User: The target is a putative enzyme from the Terrabacteria group, annotated as altering gene expression: MYNVPQAIGPYSPYRKAGTLLFTSGQLPIDPETNELEDTFTDQCKRSLMNIQSILEKENLKMEDVIKTTVLLKDLSDFDEVNRLFEDFFEEPYPARTAFEVSKLPKNAMIEIEAIAFLK

The starting binder is this nanobody: QVQLVETGGGLVQPGGSLRLSCTASGFKVSLQAMNWVRQAPGKGLEWLSGIIGPGGTTYYADSVKGRFTISRDNAKNTLYLQMNSLQPDDTAVYFCAKSTKNSPIWMGDLGNIEYWGQGTQVTVSS

Modelled complex:
């Protein structure tokens, strides 16, 4: 079974309500090593893969994601986020909010949360 | 710099087995859709198998399903293809390949491959 990073506080990795699934914000932590990925590109990929792993626990796919929120340490990385979203999602893309924050847990460069439609 | 290096090819008798390896550098195989593709003499490219996603979901072309097994070792950054029950028409150059997109909808689409290894020759003959 593929794991997501363990919760490091009082939150659930995801919750369900009605026809919706809500993930916690996914830090770019490799669940096998429990370490952050090195580069922004690998961090963004890892956060997206961790969301995908949560969805797979409920037999969902990335196409079922209807909204993402992307927290960035540095908004100059936004073009790379767009490139990676094209790699991980297909049209119609999820709705998206993205903004810059002063700090993320574990000094991460990105954190992503998602809302998905239950089938 | 992205590199893919295949090893394990060679000459094998009909009915035999081989295990191909592909060591990747410049990226993590755990974060990418990865593929095996072959080209038989005088033929076009044939997609054989792929592995994608955090759980390592595997996909196979009908021509090899049940005989070939794709796997990966994330710690060694290595992709494998176990080939059993080999026949002369399996003779080909076998390529390890890295996909552009990481969505399973593109699995099997050769247009979705951005990097290729150099290939390793597999010859099935008496």
């Amino acid at each position: 079974m593929y794991n997501v990073p363990q919760a490091i506080g009082p939150y659930s990795p995801y919750r369900k309500a009605g026809t919706l699934l809500f993930t916690s914000g996914q830090l770019p932590i490799d669940p096998e090593t429990n370490e952050l990925e090195d580069t922004f590109t690998d961090q963004c990929k890892r956060s997206l893969m961790n969301i995908q792993s949560i969805l797979e626990k409920e037999n969902l796919k990335m196409e079922d994601v209807i909204k993402t929120t992307v927290l960035l340490k540095d908004l100059s990385d936004f073009d790379e986020v767009n490139r990676l979203f094209e790699d991980f999602f297909e049209e119609p893309y999820p709705a998206r909010t993205a903004f810059e924050v002063s700090k993320l847990p574990k000094n991460a460069m990105i954190e992503i949360e998602a809302i998905a439609f239950l089938k | 710099q992205v590199q893919l290096v295949e090893t394990g090819g060679g000459l094998v008798q009909p009915g035999g087995s081989l295990r191909l390896s592909c060591t990747a550098s410049g990226f993590k195989v755990s974060l990418q859709a990865m593929n095996w593709v072959r080209q038989a003499p005088g033929k076009g490219l044939e997609w054989l198998s792929g592995i994608i996603g955090p759980g390592g979901t595997t996909y196979y072309a009908d021509s090899v399903k049940g005989r070939f097994t794709i796997s990966r070792d994330n710690a060694k950054n290595t992709l494998y293809l176990q080939m059993n029950s080999l026949q002369p028409d399996d003779t080909a150059v076998y390529f390890c390949a890295k996909s552009t997109k990481n969505s399973p909808i593109w699995m099997g689409d050769l247009g979705n491959i951005e990097y290729w290894g150099q290939g390793t020759q597999v010859t099935v003959s008496s």

Where do they meet?

Advisor: Mainly on a helical surface of the target and its neighboring loops. With sequential numbering along each chain, the binder's CDR1 places L31 against target D42, K45 and R46, and K28 in a salt bridge with target E37. In CDR2, P54 rests on target M49, Q52 and S53, while CDR3 runs along target D87, F88 and E90. All structures and binding outcomes here are computed predictions, not measurements.

User: What does S103I do in CDR3?

Advisor: It gives a better predicted binder and becomes the current lead. Serine touches only target E90, whereas isoleucine lies across D87, F88, F89 and E90, and this wider nonpolar coverage probably explains the gain. Binder K101 also gains a hydrogen bond to the backbone of target E86, while framework N74 loses one to target E32.

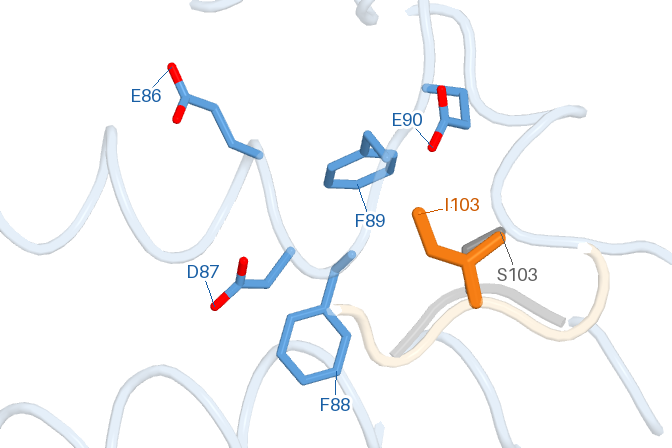
S103I beside target E86 to E90, with the old side chain gray, the new one orange and target residues blue. Each close-up shows one of several predicted models, with close polar atoms joined by dashes; the text follows the consensus of the predictions, so the two can differ.

User: And G53L, in CDR2?

Advisor: The modelled interaction gets weaker, so glycine stays. It only grazes target M49 and Q52, while leucine settles against M49, and binder N74 regains its bond to target E32. These contacts do not explain the loss; perhaps the loop needs glycine's flexibility.

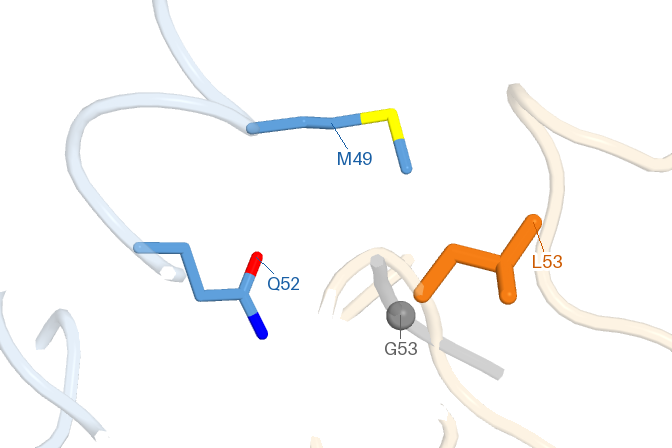
G53L with target M49 and Q52.

User: How does S30D fare in CDR1?

Advisor: It is strongly disfavored by the calculation. Binder S30 hydrogen-bonds to target R46, and although aspartate could in principle pair with arginine, this candidate has no reliable placement on the target. The spot may need a small, neutral side chain.

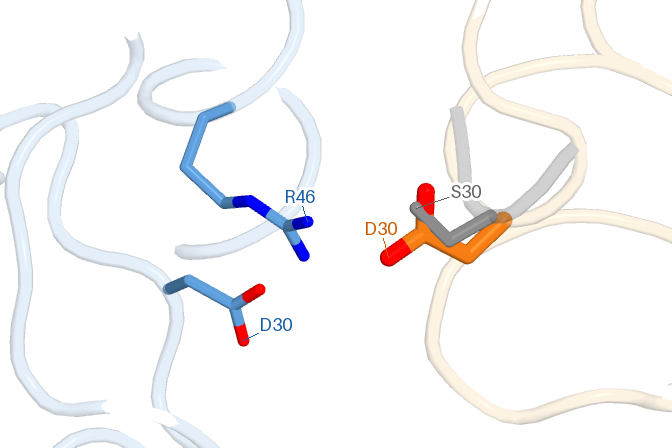
S30D overlaid on the current lead's pose, with target D30 and R46.

User: What about the opposite charge, S30K?

Advisor: This candidate is expected to be a much weaker binder. Lysine replaces the hydroxyl that bonds to target R46 with a long, positive side chain that the arginine might repel, though the pose is too uncertain to tell. Serine is kept over either charge.

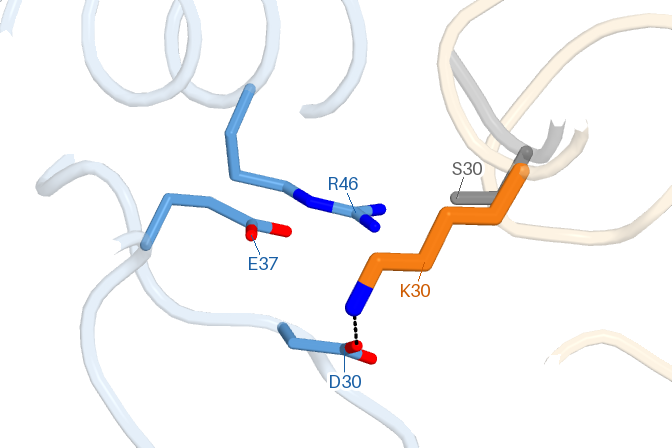
S30K with target D30, E37 and R46.

User: What happens with N102Y in CDR3?

Advisor: It makes a far poorer predicted binder. Like asparagine, tyrosine keeps a backbone hydrogen bond with target D87 and contact with F88, and it adds packing on D87 and K45 and a hydrogen bond to K45. However, binder Q32 loses its own bond to target K45, and binder I103 loses contact with target D87. The ring may gain its contacts at its neighbors' expense.

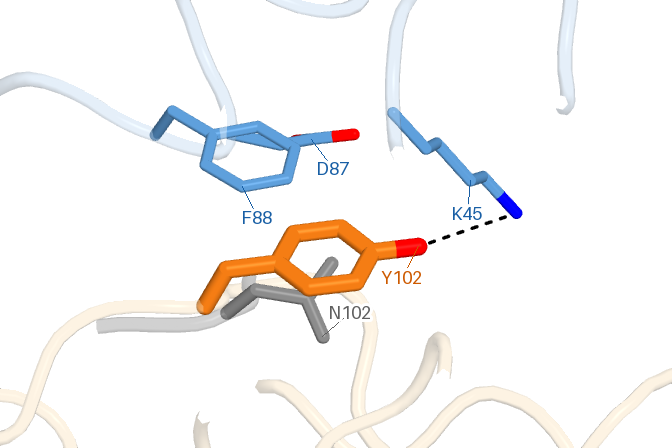
N102Y with target K45, D87 and F88.

User: How does L31V compare in CDR1?

Advisor: The modelled interaction gets much weaker. In the current lead, leucine nestles among target D42, K45, R46 and M49; with valine, no dependable binding geometry emerges. Valine is also nonpolar, but it is shorter and branches nearer the backbone, so it probably cannot fill the same space.

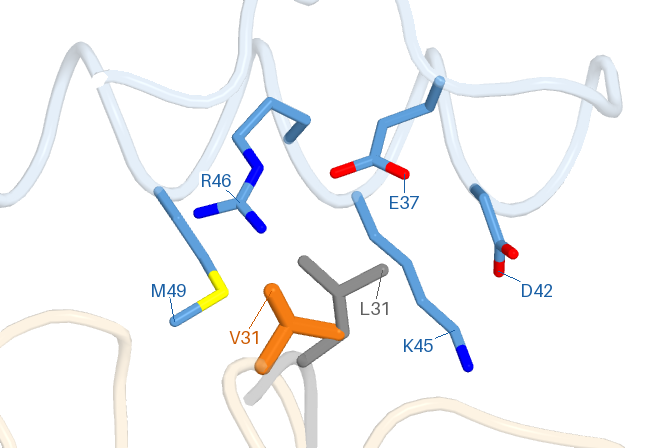
L31V overlaid on the current lead's pose, with target D42, K45, R46 and M49.

User: And G55F in CDR2?

Advisor: The calculation heavily disfavors it. Glycine just brushes target M1 and Y2, and the phenylalanine candidate cannot be placed with confidence. The ring may lack room, or the loop may need a backbone shape that suits glycine.

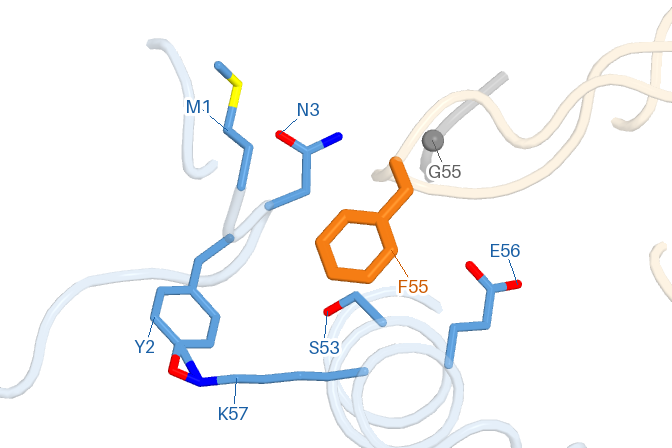
G55F with target M1, Y2, N3, S53, E56 and K57.

User: What does I105R do in CDR3?

Advisor: It is expected to be a stronger binder, making S103I+I105R the current lead. Isoleucine simply leans on target E90. Arginine preserves that contact and adds a salt bridge to the same glutamate, the likely source of the gain.

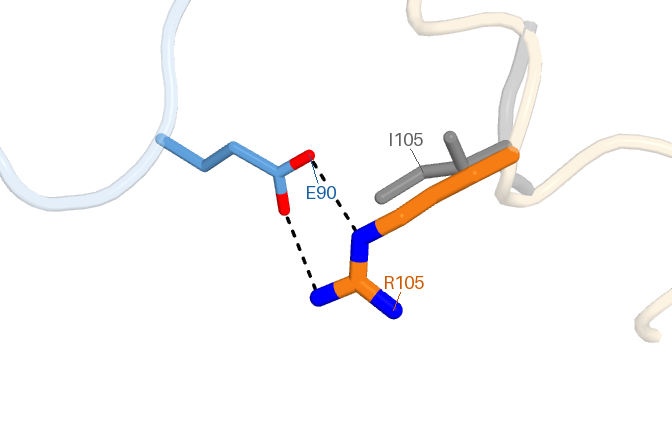
I105R with target E90.

User: What about L31E in CDR1?

Advisor: This is a much poorer predicted binder. Leucine sits against target D42, K45 and R46, while the glutamate candidate finds no trustworthy pose despite the positive charges nearby. Taken with valine, this suggests the patch needs both leucine's shape and its nonpolar surface.

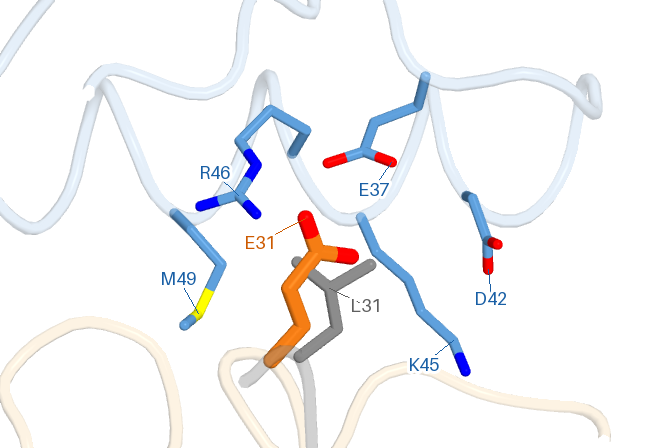
L31E overlaid on the current lead's pose, with target D42, K45, R46 and M49.

User: And next door, Q32N?

Advisor: The calculation favors it, and the current lead becomes Q32N+S103I+I105R. Both amides hydrogen-bond to target K45, so the contacts alone do not explain the difference. Asparagine is one carbon shorter and may give up less freedom in forming the bond.

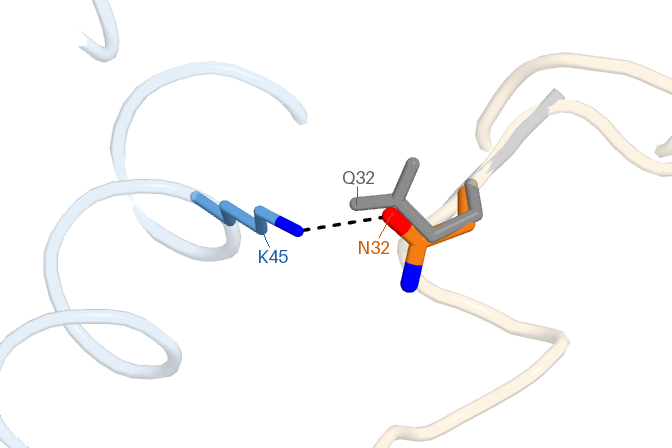
Q32N with target K45.

User: How does N102M fare in CDR3?

Advisor: Predicted binding is essentially unchanged, and asparagine stays. Methionine retains the backbone bond with target D87 and the contact with F88, and its added packing on D87 brings no clear benefit. A bond between backbones needs no particular side chain, which may help explain why this swap is tolerated.

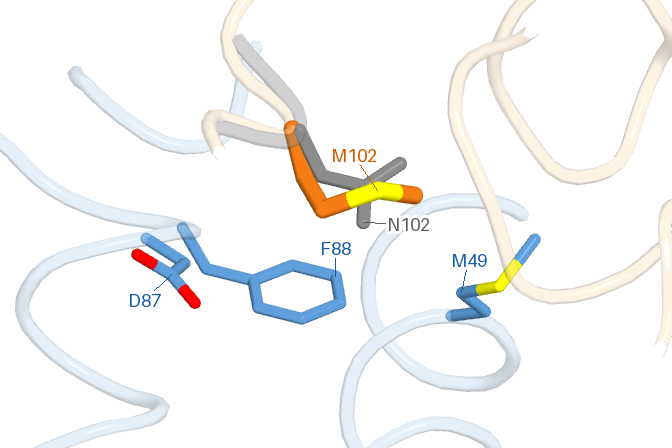
N102M with target M49, D87 and F88.

User: What happens with I103R?

Advisor: The modelled interaction weakens sharply. Arginine covers target D87 through E90 as isoleucine does, adding a hydrogen bond to the F89 backbone and a salt bridge with E90. But binder W106 loses its hydrogen bond to target E90. Since binder R105 already pairs with that glutamate, another arginine may crowd its existing partners.

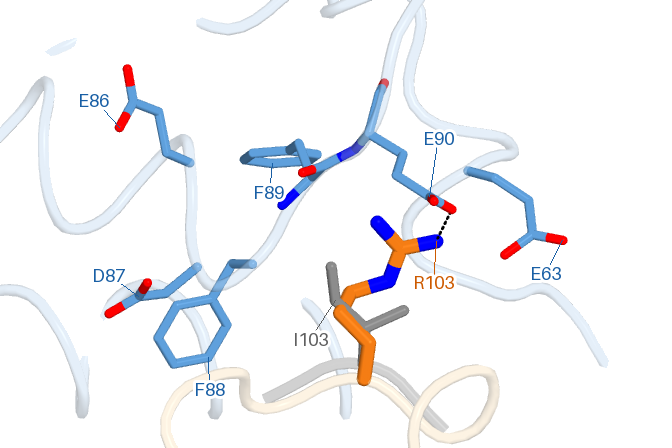
I103R with target E63 and E86 to E90.

User: What does N102Y do on the current lead?

Advisor: It is a poorer predicted binder here too, though the drop is smaller than before. The backbone bond with target D87 and the contact with F88 persist, and the ring now reaches target M49. Binder P54 also gains a backbone hydrogen bond to target N3. Nothing in these contacts accounts for the decline, although a rigid ring may fit awkwardly.

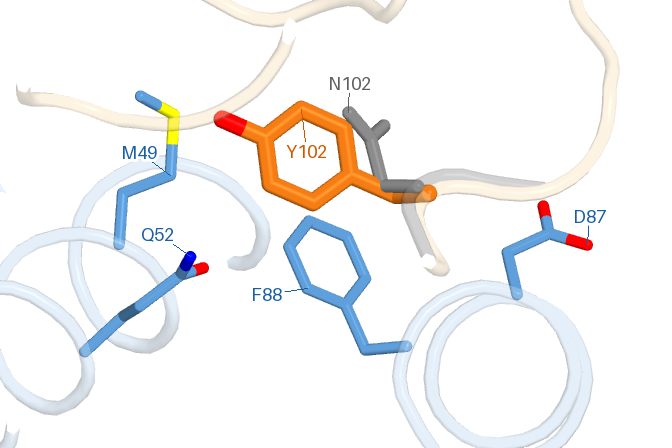
N102Y with target M49, Q52, D87 and F88.

User: And N102R?

Advisor: It is expected to be a far weaker binder. Arginine keeps the backbone bond with target D87 and lies against D87 and F88, but it brings a positive charge close to target K45. Repulsion is a plausible cause, since methionine, also long but neutral, is tolerated.

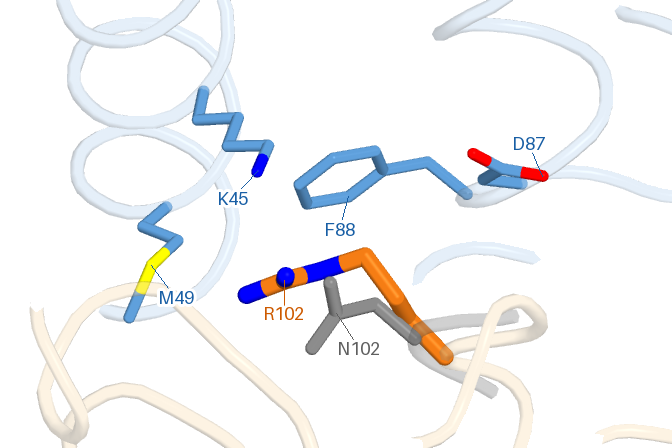
N102R with target K45, M49, D87 and F88.

User: How does R105K compare?

Advisor: The modelled interaction is about level, so arginine remains. Lysine makes the same kind of contact and salt bridge with target E90, suggesting that the positive charge matters more than which residue carries it.

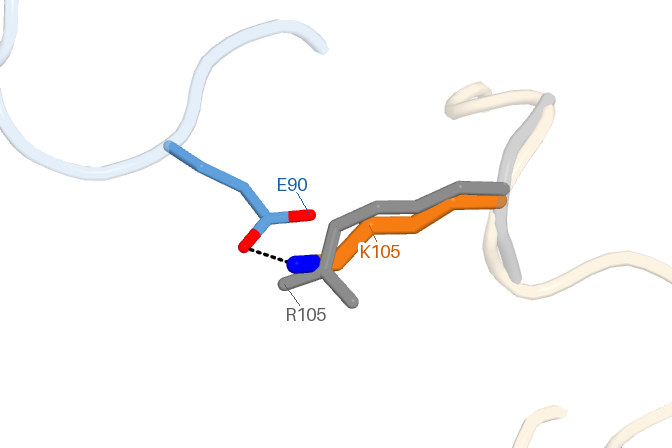
R105K with target E90.

User: Which candidate is best overall?

Advisor: Q32N+S103I+I105R, a far better predicted binder than the start, with a confidently modelled interface. Its sequence is: QVQLVETGGGLVQPGGSLRLSCTASGFKVSLNAMNWVRQAPGKGLEWLSGIIGPGGTTYYADSVKGRFTISRDNAKNTLYLQMNSLQPDDTAVYFCAKSTKNIPRWMGDLGNIEYWGQGTQVTVSS

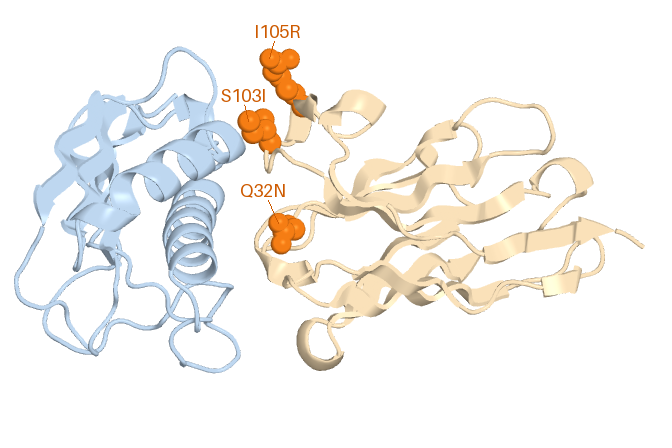
The whole complex, with the target pale blue, the binder pale orange and the side chains of Q32N+S103I+I105R as orange spheres.

User: What does this target want from a binder?

Advisor: Along target D87 to E90, the predictions favor a nonpolar isoleucine at binder position 103 and a positive arginine or lysine at 105 to pair with target E90, which also accepts a hydrogen bond from binder W106. Binder position 102 bonds through its backbone and does about equally well with asparagine or methionine.

Around target K45 and R46, they favor a small, neutral serine at binder position 30, leucine for packing at 31 and the short amide of asparagine at 32. Binder K28 and P54 also contribute to the modelled interface, though no candidate varies them.

The predictions disfavor either charge at binder position 30, valine or glutamate at 31, bulky replacements for the glycines at 53 and 55, tyrosine or arginine at 102, and arginine at 103. Added contacts alone do not ensure stronger predicted binding, especially when a neighbor loses a hydrogen bond or like charges are brought together.